Scientist: The target is an N-acetyltransferase domain-containing protein from Actinomycetota.

Target sequence: MPLLVDPVIAPEQFSNTTQPTLRTDVIVLRPWTERDAAAIVAAYQEPAIQRWHVRAMTSAEALHWILDAHTSWSEGTAASWAVEVDGAMAGRMTLKLQPAFGGAVASYWTCRWASGRGIAPRGLIAATSWAFEAGFHRIELEHSTANPASCRVAAKAGFEAEGTRRSAMLHADGWHDMHVHARIAGGR

Starting nanobody, numbered sequentially along the chain: EVQLLESGGGEVQPGGSLRLSCAASGFTFSKSFMSWYRQAPGKQREWVSIISPRGRAFYAESVKGRFTISRDNAKNTLYLQMSSLRAEDTAVYYCARIERISGSSNSYKLPFYWGQGTLVTVKP

Predicted structure:
């Protein structure tokens, strides 16, 4: 029984490609490398990151995470970048991809040492621009309603608010309501 | 139902080589991350190496340049080629299946499956 619509993007579109580096005047979004493992471990020791991204990592787990990011690119299920500022890893920008549906979901964090410098909104803009050029139609972002900084990042990156998902995500202190923001290709 | 059966351990002289194998069943091996761990007498189990489904690999600093992890997805088999062996490499070596991280969930621990182990003894 055939589907009534074609996939928006063929999942194999990424399978034999190198993940691009996205360069701006301030930040670089580059593929993760083995050398990032120590910085990832350190980032997940930060209370602010643990607050919203509920995990800690050993070096072995960080290396596994990097390999999973590479595998996910080849499978067309995620595009994950290290955000680099002044030659140092300053954050993470990940788009979880659903190419057949033309959708993606953004997730990100910024290291404390680089916070307050507009890293997250710049990274989100660059990743979103890449996604629209690649043929994605709709990019979503969710964050806890208790995290107003993420709300400001979404607004600065041109995402429009769409509502609140009640009790949608478990954090260390319980279930959180999640704000939903989105950007649509072509400015809708 | 996951089964991991290590083999290839034995005694070896310093500087020698061994190849460990791990026969896997009960899961889709070709889509799984696989790893080697080891445990020396009286020590905690420590990570040795990890390999992705497509064959990209990372190593602990203590074994870089001496050990090579590989896989044969057609035979559902994981390997560890060990060379330039030292007395401190004496341990029980375990094959492990590592669950995919999936990317989005921050809220659950990854399942972890072990084999029975194979003993490697590097004579002093």
């Amino acid at each position: 029984m055939p589907l009534l619509v074609d996939p928006v993007i063929a999942p194999e579109q990424f399978s034999n490609t190198t993940q691009p580096t996205l360069r701006t005047d301030v930040i670089v979004l580059r593929p993760w490398t083995e050398r990032d493992a120590a910085a990832i471990v350190a980032a997940y020791q930060e209370p602010a990151i643990q607050r919203w991204h509920v995990r800690a990592m050993t070096s072995a787990e960080a290396l596994h995470w990097i390999l999973d990011a590479h595998t996910s690119w080849s499978e067309g299920t995620a595009a994950s970048w290290a955000v680099e500022v002044d030659g140092a890893m300053a954050g993470r920008m990940t788009l979880k991809l659903q190419p057949a549906f033309g959708g993606a979901v953004a997730s990100y964090w910024t290291c404390r040492w680089a916070s307050g410098r507009g890293i997250a909104p710049r990274g989100l803009i660059a990743a979103t621009s890449w996604a629209f050029e690649a043929g994605f139609h709709r990019i979503e972002l969710e964050h806890s309603t208790a995290n107003p900084a993420s709300c400001r990042v979404a607004a600065k990156a041109g995402f429009e608010a769409e509502g609140t998902r009640r009790s949608a995500m478990l954090h260390a202190d319980g279930w959180h309501d999640m704000h939903v923001h989105a950007r649509i290709a072509g400015g809708r | 139902e996951v089964q991991l059966l290590e083999s290839g351990g034995g005694e070896v002289q310093p500087g020698g080589s061994l190849r460990l194998s791990c026969a896997a069943s009960g899961f889709t091996f070709s889509k799984s991350f696989m790893s080697w761990y080891r445990q020396a007498p009286g020590k905690q189990r420590e990570w040795v190496s990890i390999i992705s489904p497509r064959g990209r690999a990372f190593y602990a600093e203590s074994v870089k340049g001496r050990f090579t992890i590989s896989r044969d997805n057609a035979k559902n088999t994981l390997y560890l080629q060990m060379s330039s062996l030292r007395a401190e490499d004496t341990a029980v070596y375990y094959c492990a299946r590592i669950e995919r991280i999936s990317g989005s969930s921050n809220s659950y621990k990854l399942p972890f499956y072990w084999g029975q182990g194979t003993l490697v003894t590097v004579k002093p």

Colleague: All structures and effects on binding here are a model's predictions, not measurements.

Scientist: What do the binder's CDR2 changes S52->G, R54->I and R56->L do in the first round?

Colleague: Computed binding goes up, and this becomes the baseline. Position 54 trades a hydrogen bond to target S74 for packing against H70. L56 keeps the arginine's contact with target L67 and adds H70, while G52 only grazes L67. Nonpolar side chains seem to suit this helix face, though no single change can be credited.

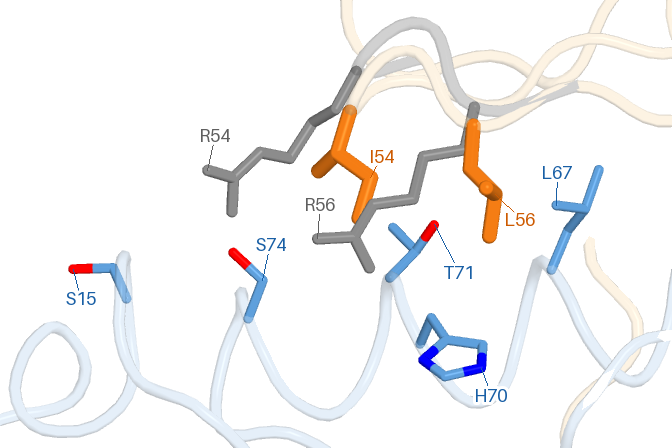
R56->L and R54->I near target L67, H70 and S74, with old side chains gray, new ones orange and target residues blue. Only one of the repeated predictions is pictured each time, with dashes for its possible hydrogen bonds; the description keeps to bonds found in a majority of the models.

Scientist: How about G52->A in CDR2, with I98->L and R100->Y in CDR3?

Colleague: That is expected to be a much weaker binder. A52 rests against target L67, but L98 loses its hold on H64. Y100 lies against target H64 and D68, yet a neutral ring cannot replace arginine's salt bridges to D68 and E75. Either loss could contribute.

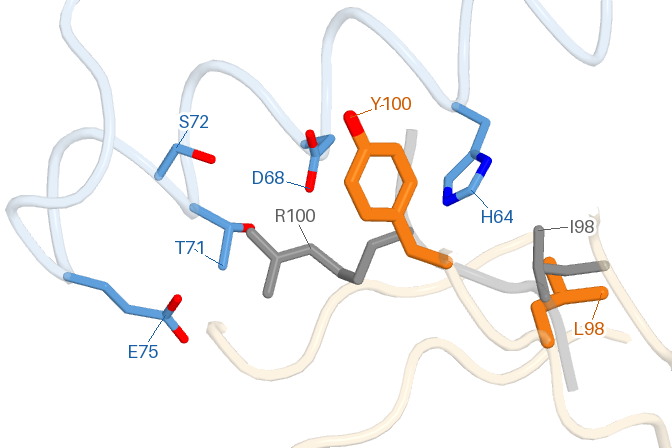
R100->Y and I98->L beside target H64, D68 and E75.

Scientist: And R100->Y paired with S107->V, also in CDR3?

Colleague: Computed binding again drops sharply. Y100 contacts target H64 in place of the salt bridges and a hydrogen bond to S72, while V107 merely brushes R55. The tyrosine is the common suspect, but it never appears alone.

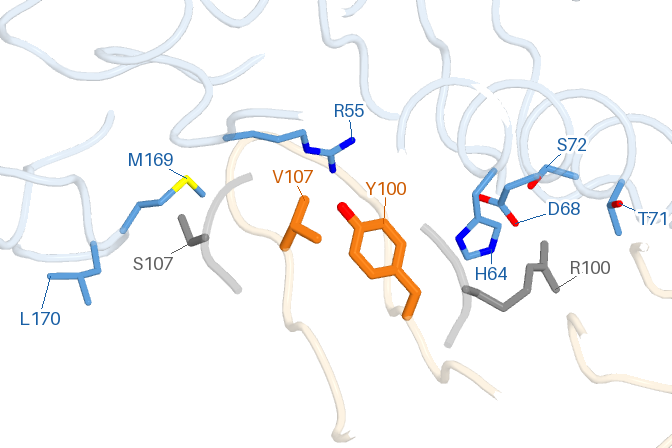
R100->Y and S107->V with target R55, H64, D68 and S72.

Scientist: What happens with just F33->Y in CDR1?

Colleague: Predicted binding is essentially unchanged, so the baseline keeps phenylalanine. Both rings lie against target H64, L67 and D68. The hydroxyl adds hydrogen bonds to D68 and T71, which may only repay the cost of taking it out of water.

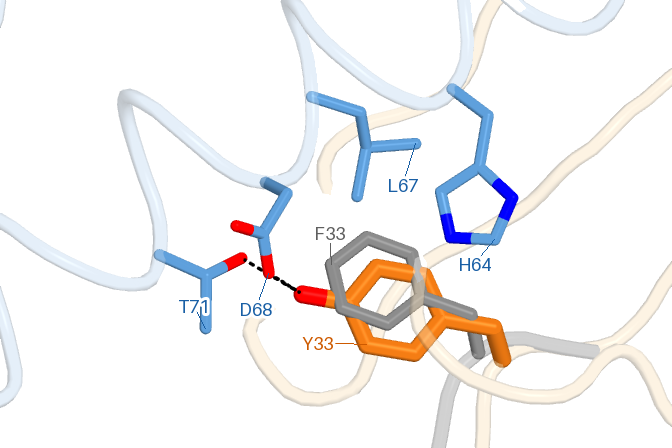
F33->Y among target H64, L67, D68 and T71.

Scientist: Suppose the changes span all three loops: F33->I, I50->D and S102->T.

Colleague: Computed binding goes down. I33 loses the ring's contact with target T71, and T102 loses light contacts with R55 and D68. D50 hydrogen-bonds to target H64 instead of packing against it. Placing that charge against the target's nonpolar L67 may be costly.

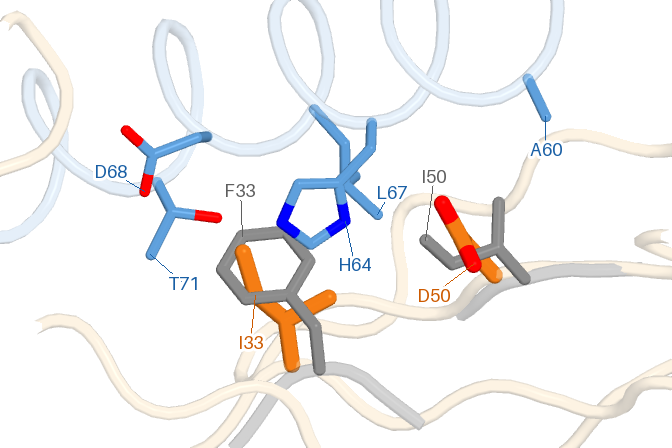
F33->I and I50->D near target H64, L67 and T71.

Scientist: What about F33->L, A57->L in CDR2, and R100->H?

Colleague: The expectation is a far weaker binder. Binder F33's ring and R100's dependable positive charge both go, and position 57, which skims target L67, grows bulkier. The complex is too uncertain for new contacts to explain the result.

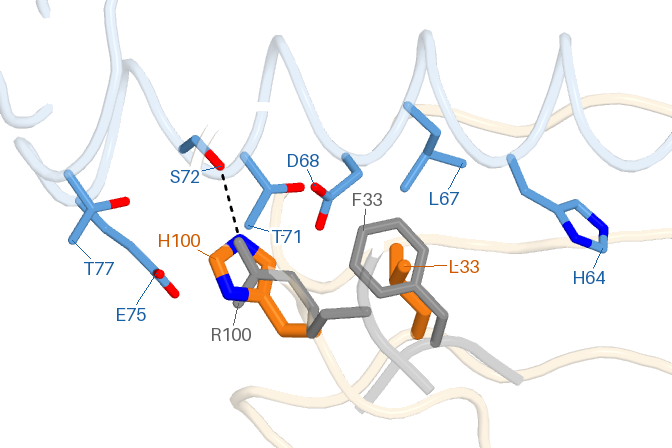
R100->H and F33->L with target H64, L67, D68 and E75.

Scientist: How do N106->P and P111->Q in CDR3 fare?

Colleague: They raise computed binding, and both join the baseline. P106 keeps the asparagine's contact with target V54 and adds a hydrogen bond between its backbone and R55's. Binder Y108 gains packing against target M57 and E61, although binder R100 loses its bond to S72. Position 111 has no lasting contact before or after. Since proline restricts the backbone, relocating it may favor a better-fitting loop shape.

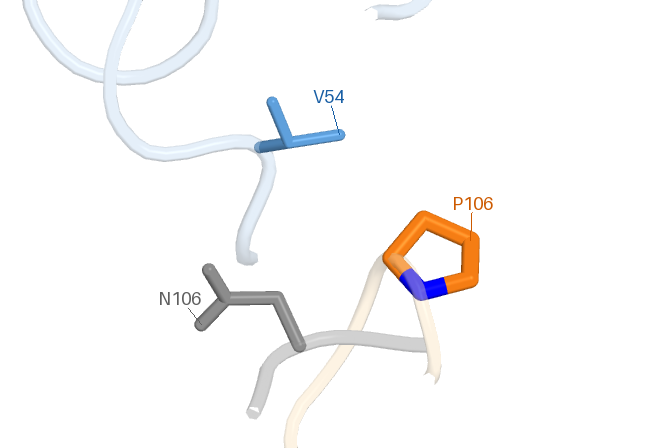
N106->P beside target V54, with the old binder laid onto the new pose.

Scientist: What does Y108->K do in that loop?

Colleague: Computed binding falls steeply. The tyrosine nestles among target R55, M57, E61, H64 and W65 and hydrogen-bonds to H64, whereas lysine only grazes R55. A flexible, charged chain apparently cannot stand in for that broad ring.

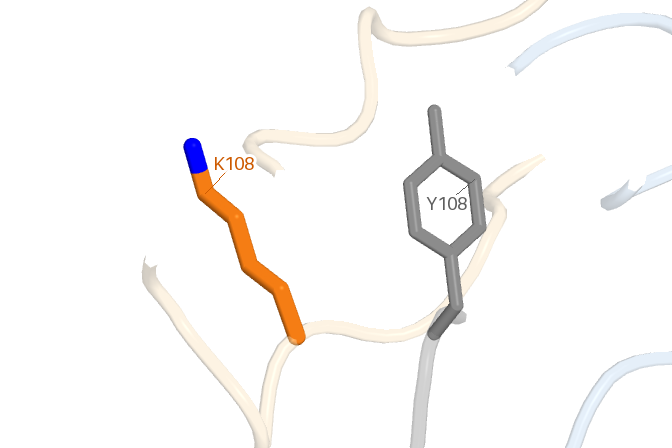
Y108->K, with the old binder laid onto the new pose and no target residue near enough to draw.

Scientist: And I54->S in CDR2 with R100->W in CDR3?

Colleague: A much weaker binder is expected, with no reliable placement on the target. Serine removes the nonpolar bulk that covers target H70, T71 and S74. In this baseline, binder R100 sits near the like-charged target R55, so earlier salt bridges are no sure explanation. The cause stays unresolved.

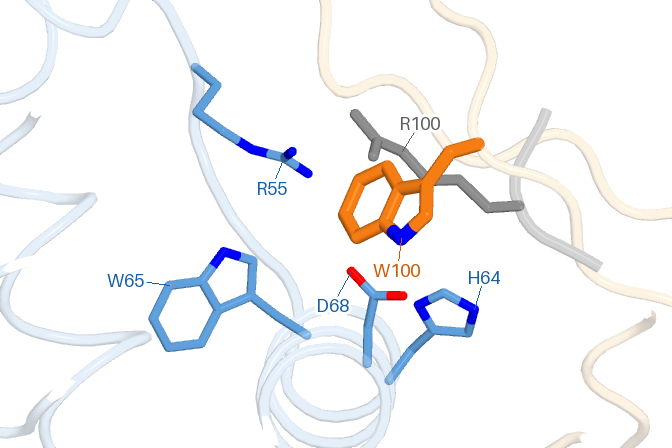
R100->W with target R55, H64, W65 and D68.

Scientist: What comes of F33->N together with I50->D?

Colleague: Modelled binding declines. N33 hydrogen-bonds to target T71 but gives up the ring's packing against H64 and D68. D50 again bonds to target H64 while touching L67. The new polar contacts probably fail to repay the lost nonpolar surface.

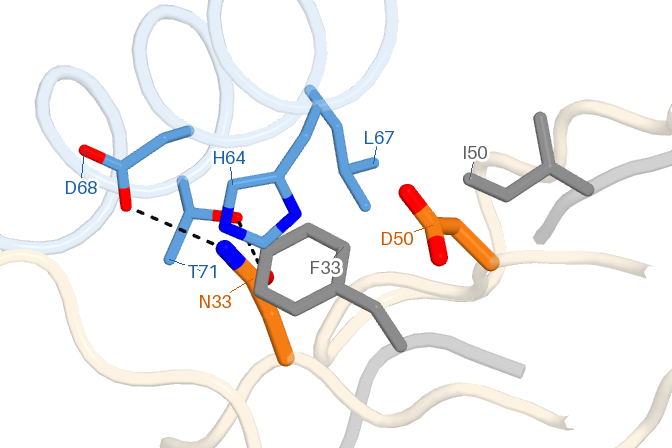
F33->N and I50->D beside target H64, L67, D68 and T71.

Scientist: Back in CDR3, what about S105->R and Y108->M?

Colleague: This is expected to be a weaker binder. R105 loses serine's faint contact with target V54. M108 still reaches target R55, M57 and W65, but not E61 or H64, suggesting that methionine does only part of tyrosine's job.

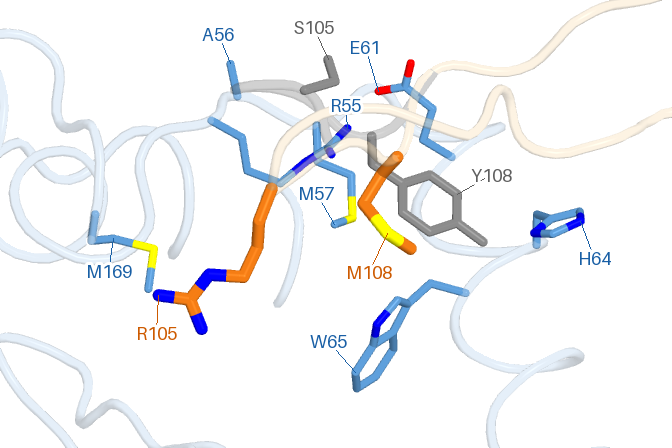
Y108->M and S105->R with target R55, M57, E61, H64 and W65.

Scientist: How does a round of I50->T, P53->N and F58->S in CDR2 turn out?

Colleague: Computed binding goes far down, and the binder shifts on the target. The new side chains hydrogen-bond to target H64, E75 and E34, respectively. But binder F58's packing across target E34, L63, I66 and L67 disappears, and uncovering that largely hydrophobic patch plausibly outweighs those bonds.

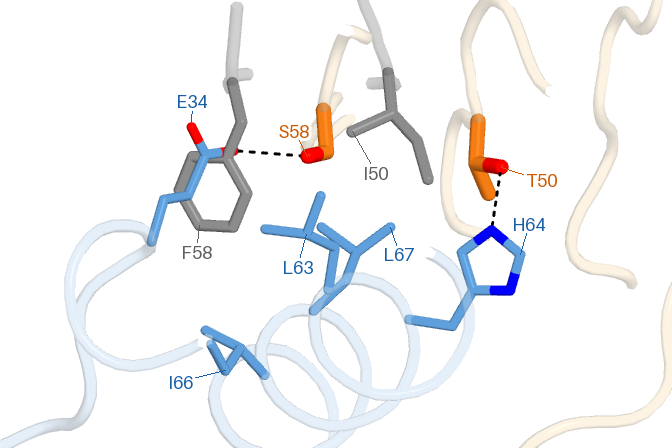
F58->S and I50->T near target E34, L63, H64, I66 and L67.

Scientist: What if L56->K in CDR2 comes with S107->G and K109->D in CDR3?

Colleague: There is a large fall in computed binding. K56 retains leucine's contacts with target L67 and H70, and positions 107 and 109 still touch only lightly. Elsewhere, binder Y108 loses target H64, and binder I54 loses H70. Glycine's flexibility or the charge reversal may unsettle CDR3.

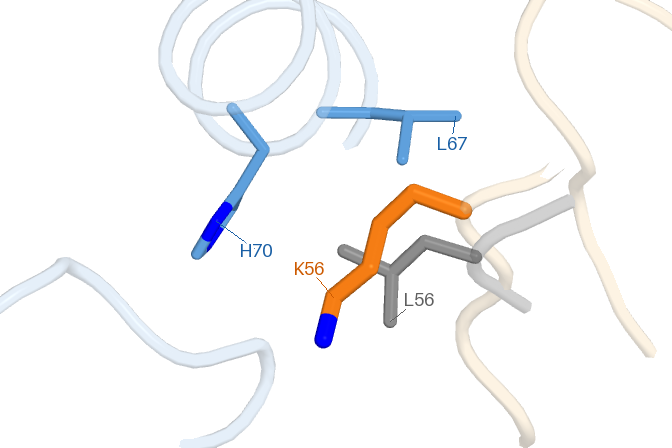
L56->K beside target L67 and H70.

Scientist: What does F33->Y do on the current baseline?

Colleague: Now it is expected to give a stronger binder, and it is kept. The ring preserves its packing against target H64, L67 and D68, and the hydroxyl bonds to D68 and T71. Those same bonds form in the earlier round, so they don't explain the difference. The intervening CDR3 changes may make them worth more.

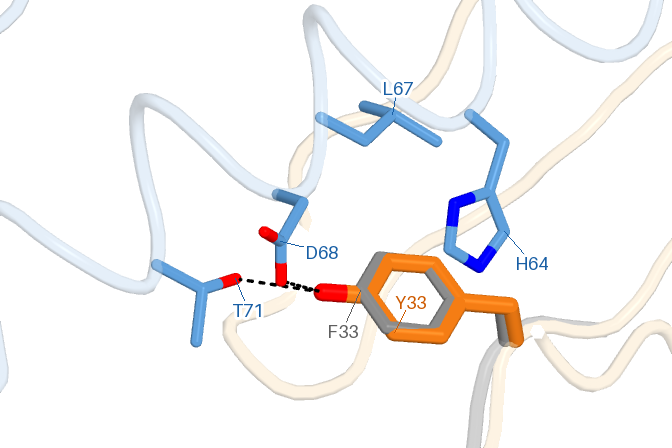
F33->Y with target H64, L67, D68 and T71.

Scientist: And Y108->K alongside L110->I in CDR3?

Colleague: Computed binding plunges. I110 keeps leucine's contacts with target A60, E61 and H64 and adds a backbone hydrogen bond to E61. K108, however, holds none of tyrosine's contacts, making it the likely cause, given its effect alone.

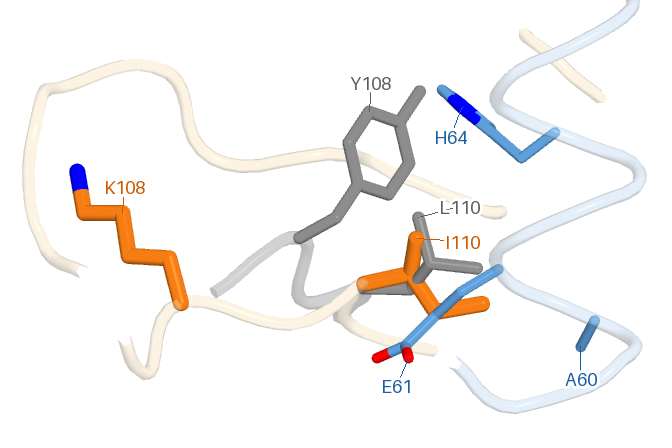
Y108->K and L110->I near target A60, E61 and H64, with the old binder laid onto the new pose.

Scientist: What follows from G52->S and F58->L in CDR2, plus S107->N in CDR3?

Colleague: Predicted binding goes down, so the baseline stands. L58 misses the ring's contact with target L63, and N107 loses a light touch on V54. S52 packs against target L67 and bonds to T71, while binder Y33 loses its own T71 bond, perhaps through competition.

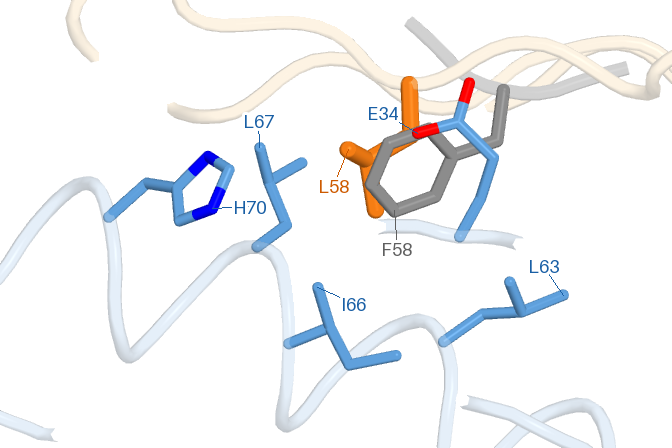
F58->L among target E34, L63, I66 and L67.

Scientist: Which design is best overall?

Colleague: The one carrying F33->Y, S52->G, R54->I, R56->L, N106->P and P111->Q. It is expected to be a much stronger binder than the start, and its interface is predicted with confidence.

Final sequence: EVQLLESGGGEVQPGGSLRLSCAASGFTFSKSYMSWYRQAPGKQREWVSIIGPIGLAFYAESVKGRFTISRDNAKNTLYLQMSSLRAEDTAVYYCARIERISGSSPSYKLQFYWGQGTLVTVKP

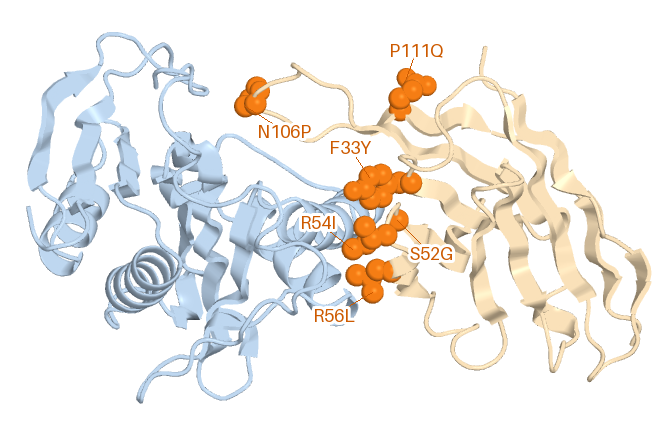
The final complex, with the target pale blue, the binder pale orange and side chains that differ from the start as orange spheres.

Scientist: So what does this target want from a binder?

Colleague: The predictions favor aromatic and nonpolar side chains along the target helix from A60 to T71. Binder Y108 has the clearest support, bridging that helix and the preceding loop. F58 covers target L63, I66 and L67, while Y33 combines ring packing with bonds to D68 and T71, a benefit seen only with P106 and Q111 present.

Around them, the favored binder has a small G52, nonpolar I54 and L56 near target H70, I50 on L67, and I98 and L110 on H64. Its framework W47 meets target L63 and its K64 pairs with target E34, though neither is varied.

The predictions argue against lysine at 108 and against trading packing for small polar groups at 33, 50 or 58. Every design replacing R100 also fares much worse. Apart from lysine at 108, those warnings rest on combined changes, so they are less certain.